Mutations in an antibody Fv against a KTSC domain-containing protein

Target, a bacterial KTSC domain-containing protein: MRNDSPIQPYLNLNGDSGVRGYAIGPQAIAVEFADGSVYLYTADSAGAEAIARMHELAREGRGLNTYINRYVRDAYAERLR

Starting Fv: VH: QVQLQESGPGLVKPSETLSLTCTVSGFSLSSFGVHWVRQAPGKGLEWLGVINSKGNSAYNTPFTSRLTISVDTSKNQFSLKLSSVTAADTAVYYCARLASEDGDHWGQGTLVTVSS VL: EIVLTQSPDFQSVTPKEKVTITCRASQSVDGFIHWYQQKPDQSPKLLIKHDTELDSGIPSRFSGSGSGTDFTLTINSLEAEDAATYYCQQDYRLPETFGQGTKLEIK

Predicted structure:
């Protein structure tokens, strides 16, 4: 499933995240990183529990990059940019 | 070389507003998050909130009506105001950068006593 | 809010012995437990981040372990300078919270 939602700014409450933005979709999230890359994660690629957690972290504005690096790694469905 | 230093009055009267400033040095970050944490005498650590240099913030739930955290990036200063204080607000107040890839950094703490 | 409960609250310990401090979270916090040391009249200092990762410059006698809701800080061979209060902290979900603390004293 492709996530067509516009990318929103990530609040980056701690000030040191490599995540710049995100777009939440049904069973999916697109994550924009500081280097401009964008990756799509889906329930099929990363698991439904991981997607739900990434939604929470994205909305809170902290911890998303850490979670991806430690628990999701390369489990994206597609590199969008 | 990162340093955080709290400053402000050590004594505040009940019902008044507690005001503190955290001055940060050794950074030239465009995005820098500062946490406020307090510790009542003989008690544990209590997280109050966080704000970054862009002004994005979050507060601990019990404090949302009384606490304001702000930033002045031109002065590398973060500020805390806690209104309507009582004796329960007597504590050492810290500004800090909590656990991150670069470790942590804490100010020395400043004791604020709420007393008549 | 996620409540962190440490055990024990207080422990009197002998140098060179192994010390174990536990932190139990009211819900799963994998990857987001950090441990701090605080000596009297000092600011806290990070020891362990992300459950198990030793912060730079921290002696290797400190280690972190656990998963889910149960986490442990271990000091393998206690030194006299390790007398302090220890706190676990979670940043899994806002608001961030600390455990109530575990005070270690030297016998």
């Amino acid at each position: 499933m492709r996530n067509d939602s516009p990318i929103q700014p990530y609040l980056n409450l701690n000030g040191d995240s490599g995540v710049r933005g995100y777009a939440i979709g049904p069973q999916a999230i697109a994550v924009e990183f500081a280097d401009g890359s964008v990756y799509l994660y889906t329930a099929d690629s990363a698991g439904a529990e991981a997607i739900a957690r990434m939604h929470e972290l994205a909305r809170e504005g902290r911890g998303l990059n850490t979670y991806i690096n430690r628990y999701v790694r390369d489990a994206y469905a597609e590199r969008l940019r | 070389q990162v340093q955080l230093q709290e400053s402000g009055p050590g004594l505040v009267k009940p019902s008044e507003t507690l005001s503190l400033t955290c001055t940060v040095s050794g950074f030239s970050l465009s995005s820098f998050g500062v946490h406020w944490v307090r510790q009542a005498p003989g008690k544990g650590l209590e997280w109050l909130g966080v704000i970054n240099s862009k002004g994005n913030s979050a507060y601990n739930t019990p404090f949302t009506s009384r606490l304001t955290i702000s930033v002045d990036t031109s002065k590398n200063q973060f500020s805390l105001k806690l209104s309507s204080v009582t004796a329960a607000d007597t504590a050492v107040y810290y500004c800090a950068r909590l656990a991150s890839e670069d470790g942590d950094h804490w100010g020395q703490g400043t004791l604020v006593t709420v007393s008549s | 809010e996620i409540v962190l409960t440490q055990s024990p609250d207080f422990q009197s310990v002998t140098p060179k012995e192994k010390v174990t401090i536990t932190c139990r979270a009211s819900q799963s916090v994998d990857g987001f437990i950090h441990w701090y040391q605080q000596k009297p009249d000092q600011s806290p200092k990070l020891l362990i981040k992300h459950d198990t990762e030793l912060d730079s410059g921290i002696p290797s006698r400190f280690s972190g372990s656990g998963s889910g809701t149960d986490f442990t800080l271990t000091i393998n061979s206690l030194e006299a300078e390790d007398a302090a209060t220890y706190y676990c902290q979670q940043d899994y979900r806002l608001p961030e919270t600390f455990g109530q603390g575990t005070k270690l004293e030297i016998k």

Numbering runs sequentially along each chain. Antibody residues are marked heavy or light, and unmarked residues belong to the target. All structures were computed, and every verdict on binding came from a predicted score, not a measurement.

The site had two parts. The heavy chain held the target loop from L11 to D16, largely through hydrogen bonds. The light chain covered a mostly helical surface bearing R53, E56, E60, R62, Y67, R70 and Y71. Each variant was made from the baseline, the best design up to that point.

1. Light D30S/D91S. Light D30 had grazed Y71, and the backbone of light D91 had hydrogen-bonded to R62. The variant was inferior by the score and was dropped. It could not be placed reliably on the target. Serine can make the same backbone bond, so the cost may have come from removing negative charge near an arginine-rich surface.

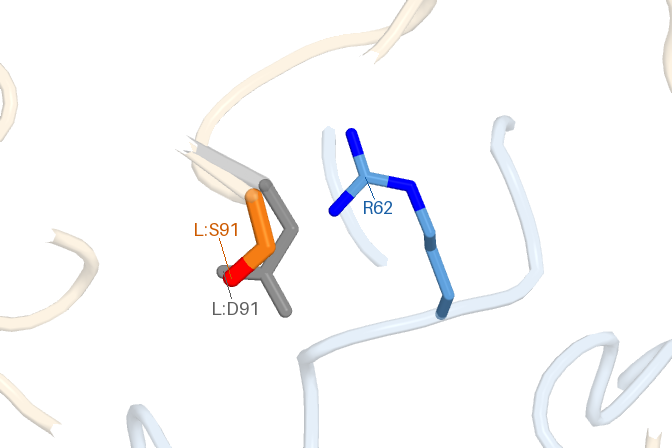
Light D91S beside target R62, with the old side chain gray, the new one orange and the target blue. Here and below, any dashes link polar atoms that lie close in one sampled model; only those that persist from model to model count as bonds in the text.

2. Heavy S31T/F32L. In CDR-H1, heavy S31 had rested against G15, while heavy F32 had brushed N14 and G15. The pair was predicted to be beneficial and became the baseline. Both new residues made the same contacts as the old, leaving the gain unexplained.

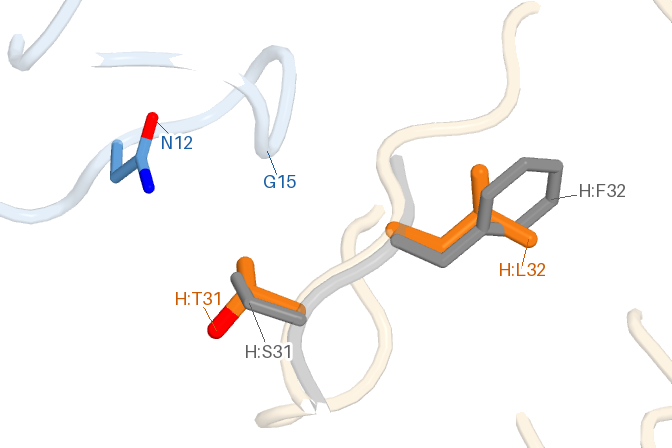
Heavy S31T/F32L with target N12 and G15.

3. Light D30V/H50D. Light D30 had lain at the edge of Y71, and light H50 in CDR-L2 had packed against R70. The change was computed to be unfavorable and was not kept. No dependable binding pose emerged. Although aspartate complements arginine in charge, it may have been a poor substitute for the histidine ring's packing.

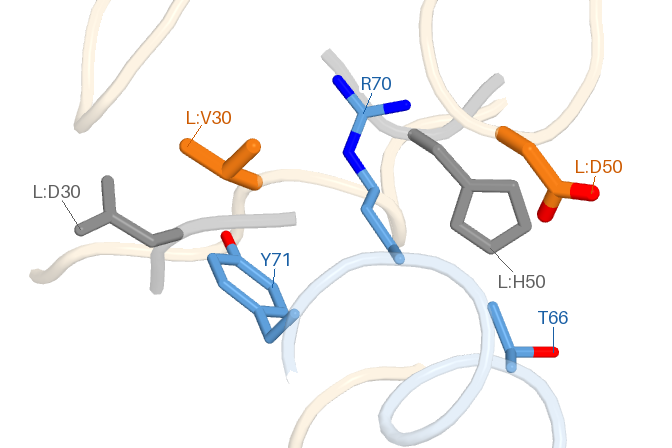
Light D30V/H50D with target T66, R70 and Y71.

4. Heavy E101K/light R93K. Heavy E101 had made marginal contact with D16 and R70. Light R93 had formed a salt bridge with E56 while lying near the like-charged R53. The variant was predicted to be neutral, and the baseline stood. Heavy K101 only grazed D16, light K93 skimmed R53, E60 and R62, and light H50 traded its packing on R70 for a backbone hydrogen bond. Lost attraction and relieved repulsion may have cancelled.

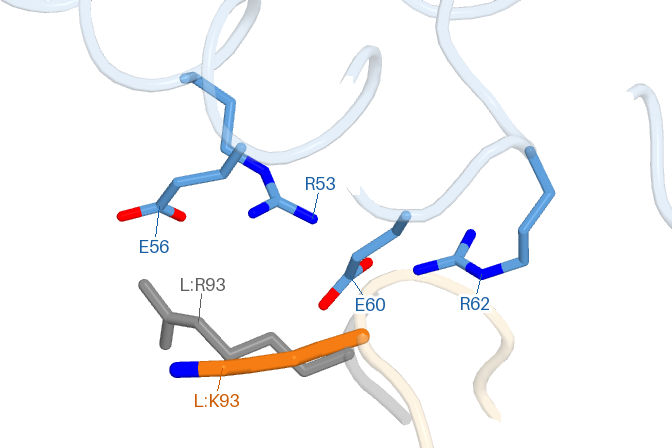
Light R93K with target R53, E56, E60 and R62.

5. Heavy S57V/light F32Y. Heavy S57 had scarcely reached L13, whereas light F32 had packed against Y67. Predicted to be strongly deleterious, the pair was discarded. There was no trustworthy pose to inspect. The added hydroxyl may have lacked room against the target helix, though the valine could also have been responsible.

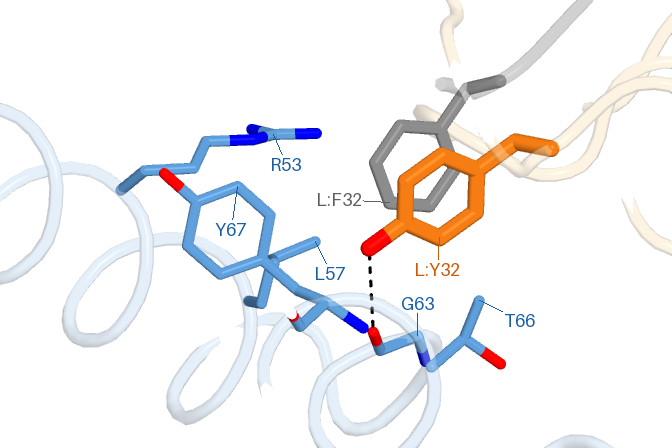
Light F32Y with target R53, L57, G63, T66 and Y67.

6. Light E96Y. This CDR-L3 glutamate had made only glancing contact with R62. The mutation was computed to be highly unfavorable on this baseline and was set aside. The complex could not be modelled with confidence, and so slight an original contact did not explain the loss.

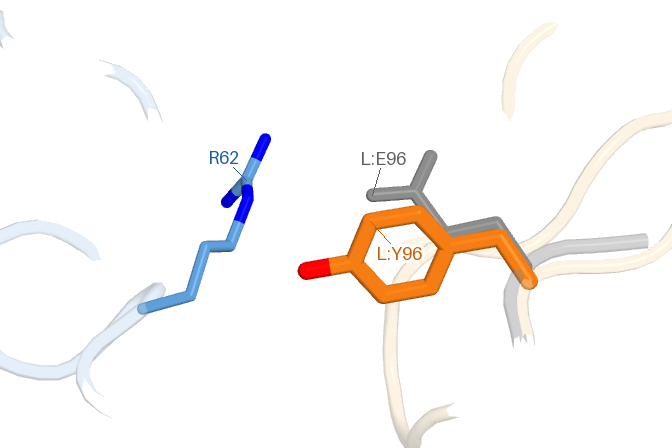
Light E96Y with target R62.

7. Heavy G33A/N52I. Heavy G33 had shared a backbone-to-backbone hydrogen bond with N14, and heavy N52 had bonded to the backbone of L11 and N12. By the score, the variant was far inferior, and it was rejected. Its placement was uncertain. Isoleucine cannot make asparagine's side-chain hydrogen bonds, and even a methyl group at heavy 33 may have crowded the loop.

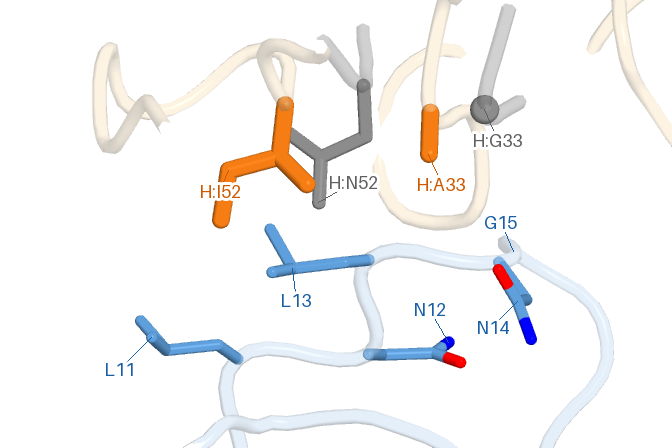
Heavy G33A/N52I with target L11 through G15.

8. Light G31R/E53Y. Light G31 had brushed Y71, and light E53 had formed a salt bridge with R70. The mutations were predicted to be very harmful and were not carried forward. No reliable pose was found. Removing an acidic partner of R70 while adding a positive charge nearby probably spoiled the electrostatic match.

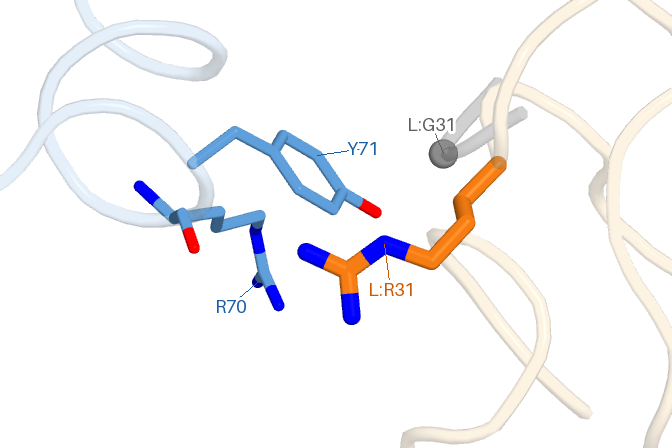
Light G31R, laid onto the earlier design's pose, with target R70 and Y71.

9. Light R93S. The arginine had paired with E56 at the price of sitting near R53. Its replacement was predicted to be harmless but no improvement, so the baseline was unchanged. Serine only skimmed E60 and R62. As in variant 4, the salt bridge seemed to bring little net benefit.

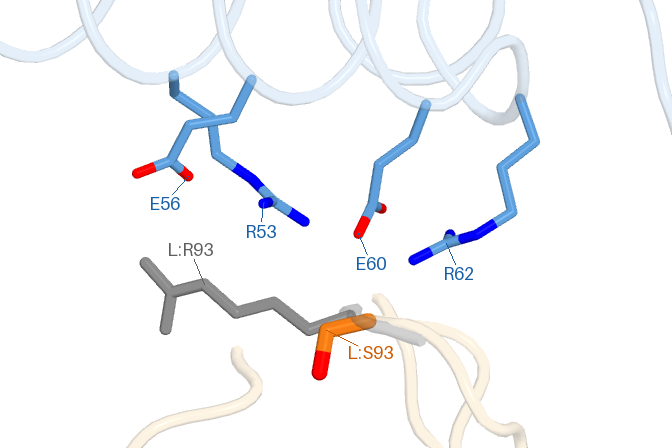
Light R93S with target R53, E56, E60 and R62.

10. Heavy G33R/light E53Q. The glycine had bonded to the N14 backbone, and the glutamate had paired with R70. This combination was computed to be strongly unfavorable and was dropped. It gave no credible pose. Arginine was plausibly too bulky so near the target loop, and neutral glutamine could not preserve the salt bridge, but the two effects were not separated.

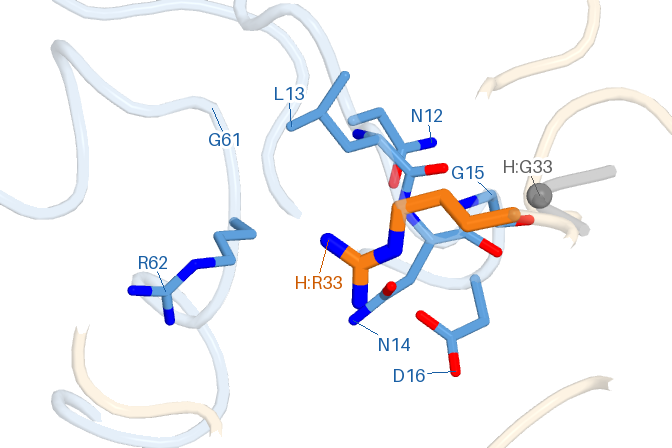
Heavy G33R, laid onto the earlier design's pose, with target N12 through D16, G61 and R62.

11. Heavy G33Q/I51T. Heavy G33 had held the N14 backbone, while heavy I51 had only grazed L13. The variant was predicted to be severely deleterious and was discarded. Its binding pose was again unresolved. A third loss involving heavy G33 suggested there was no room for a side chain, although another mutation had accompanied it each time.

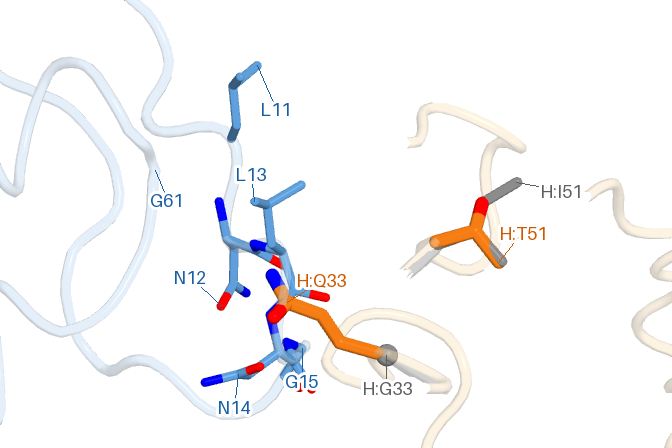
Heavy G33Q/I51T with target L11 through G15 and G61, laid onto the earlier design's pose.

12. Light D30L/G31D. Both CDR-L1 residues had made only slight contact with Y71. The variant was superior by the score and became the baseline. Light L30 packed against Y67 and Y71. Light D31 formed a salt bridge with R70 and engaged Y71 through packing and hydrogen bonds, while heavy T31 lost its packing on G15. Leucine likely suited the aromatic patch and aspartate the neighboring arginine, though neither was tested alone.

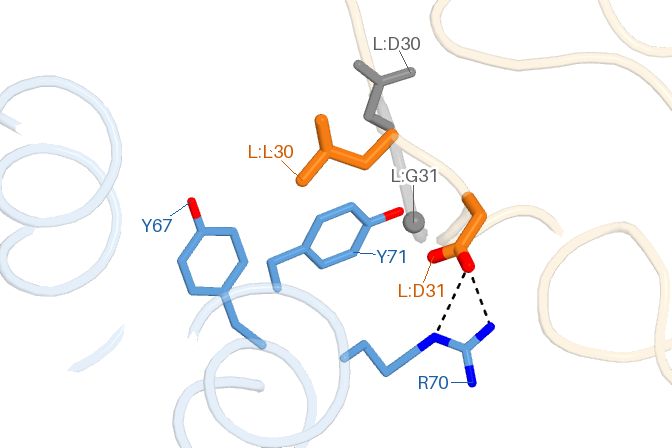
Light D30L/G31D with target Y67, R70 and Y71.

13. Heavy D102R/light V29I/light E96Y. Neither heavy D102 nor light V29 had touched the target consistently, and light E96 had just reached R62. The trio was predicted to be highly beneficial and was adopted as the baseline. Light Y96 hydrogen-bonded to N14 and R62 and packed against R62, linking the two parts of the site. The other two positions still made no lasting contact. Light L30 lost its packing on Y67, light D31 its backbone bond to Y71, and light F32 its packing on T66. Since light E96Y alone had been highly unfavorable in variant 6, the tyrosine apparently depended on its companions or on the mutations from variant 12.

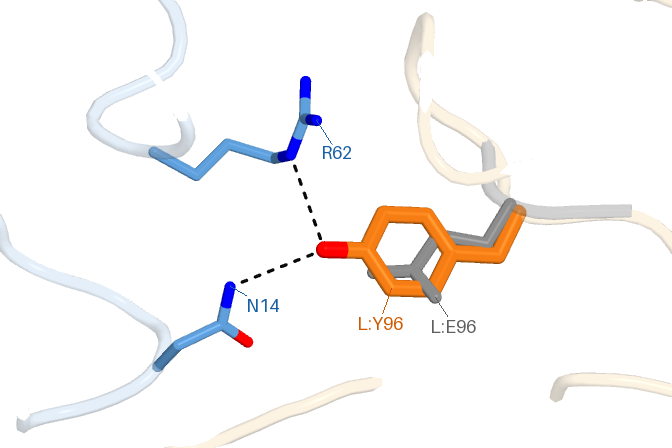
Light E96Y with target N14 and R62.

14. Heavy L32H/G33T/N56Y. Heavy L32 had brushed N14 and G15, heavy G33 had bonded to N14, and heavy N56 had packed against L11 and bonded to its backbone. The set was computed to be very unfavorable and was not kept. The Fv could not be positioned with confidence. Crowding at heavy 33 was again a likely cause, perhaps compounded by loss of the asparagine's hydrogen bond.

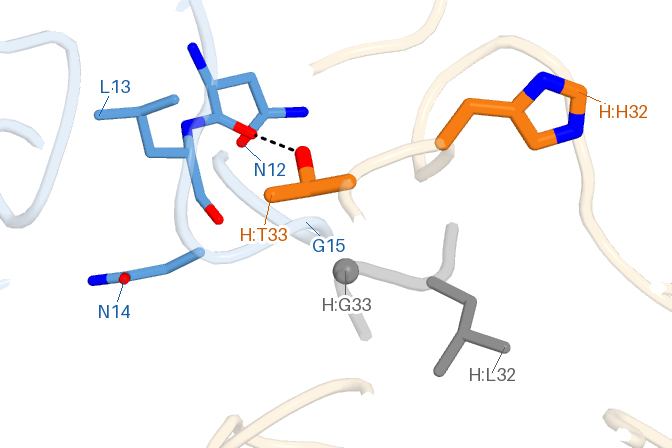
Heavy L32H/G33T with target N12 through G15.

15. Heavy A99P. This CDR-H3 alanine had made no persistent target contact. The mutation was predicted to be helpful and was retained. Proline made no such contact either, but heavy S100 now packed against N14 and hydrogen-bonded to D16, and the heavy E101 backbone also bonded to D16. Light Y92 lost its backbone bond to R62. Proline restricts backbone rotation and may have held CDR-H3 in a shape that suited the target loop.

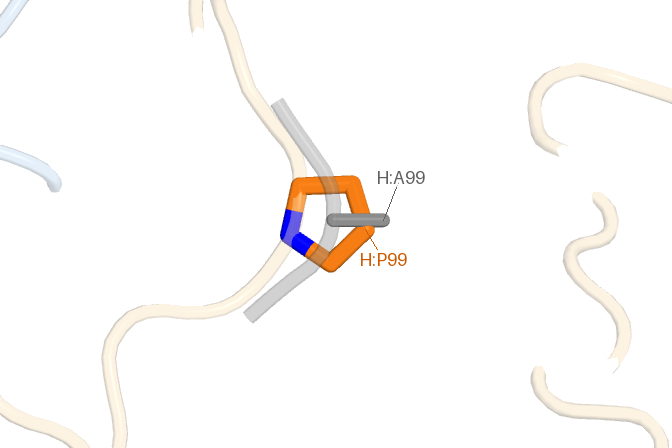
Heavy A99P, with no target residue close enough to be drawn.

Variant 15 was the best design overall, far superior to the start by the score. It carried heavy S31T/F32L/A99P/D102R and light V29I/D30L/G31D/E96Y.

Final Fv: VH: QVQLQESGPGLVKPSETLSLTCTVSGFSLSTLGVHWVRQAPGKGLEWLGVINSKGNSAYNTPFTSRLTISVDTSKNQFSLKLSSVTAADTAVYYCARLPSERGDHWGQGTLVTVSS VL: EIVLTQSPDFQSVTPKEKVTITCRASQSILDFIHWYQQKPDQSPKLLIKHDTELDSGIPSRFSGSGSGTDFTLTINSLEAEDAATYYCQQDYRLPYTFGQGTKLEIK

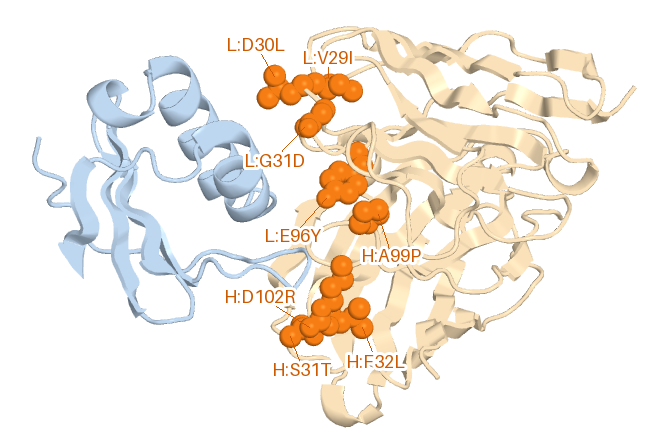
The final complex, with the target pale blue, the binder pale orange and side chains that differ from the start as orange spheres.

At the target loop, the predictions favored a close, hydrogen-bonded fit. Glycine at heavy 33 and histidine at heavy 35 held N14, asparagines at heavy 52 and 56 bonded to the backbone around L11, and heavy V50 packed against L13. Proline at heavy 99 was preferred, with heavy 100 to 102 engaging D16 in the final model.

On the helical surface, they favored hydrophobic side chains at light 30 and 32 against the Y67 and Y71 patch, and acids at light 31 and 53 with histidine at light 50 around R70. Light 91, 92 and 94 supplied backbone bonds to R62, R53 and E60, while light 93 tolerated lysine or serine. Tyrosine at light 96 bridged N14 and R62, but was favored only alongside other mutations. The predictions argued against any side chain at heavy 33, loss of the heavy-chain asparagines at 52 and 56, and acid removal or added positive charge near R70, although each of these warnings rested on combined mutations.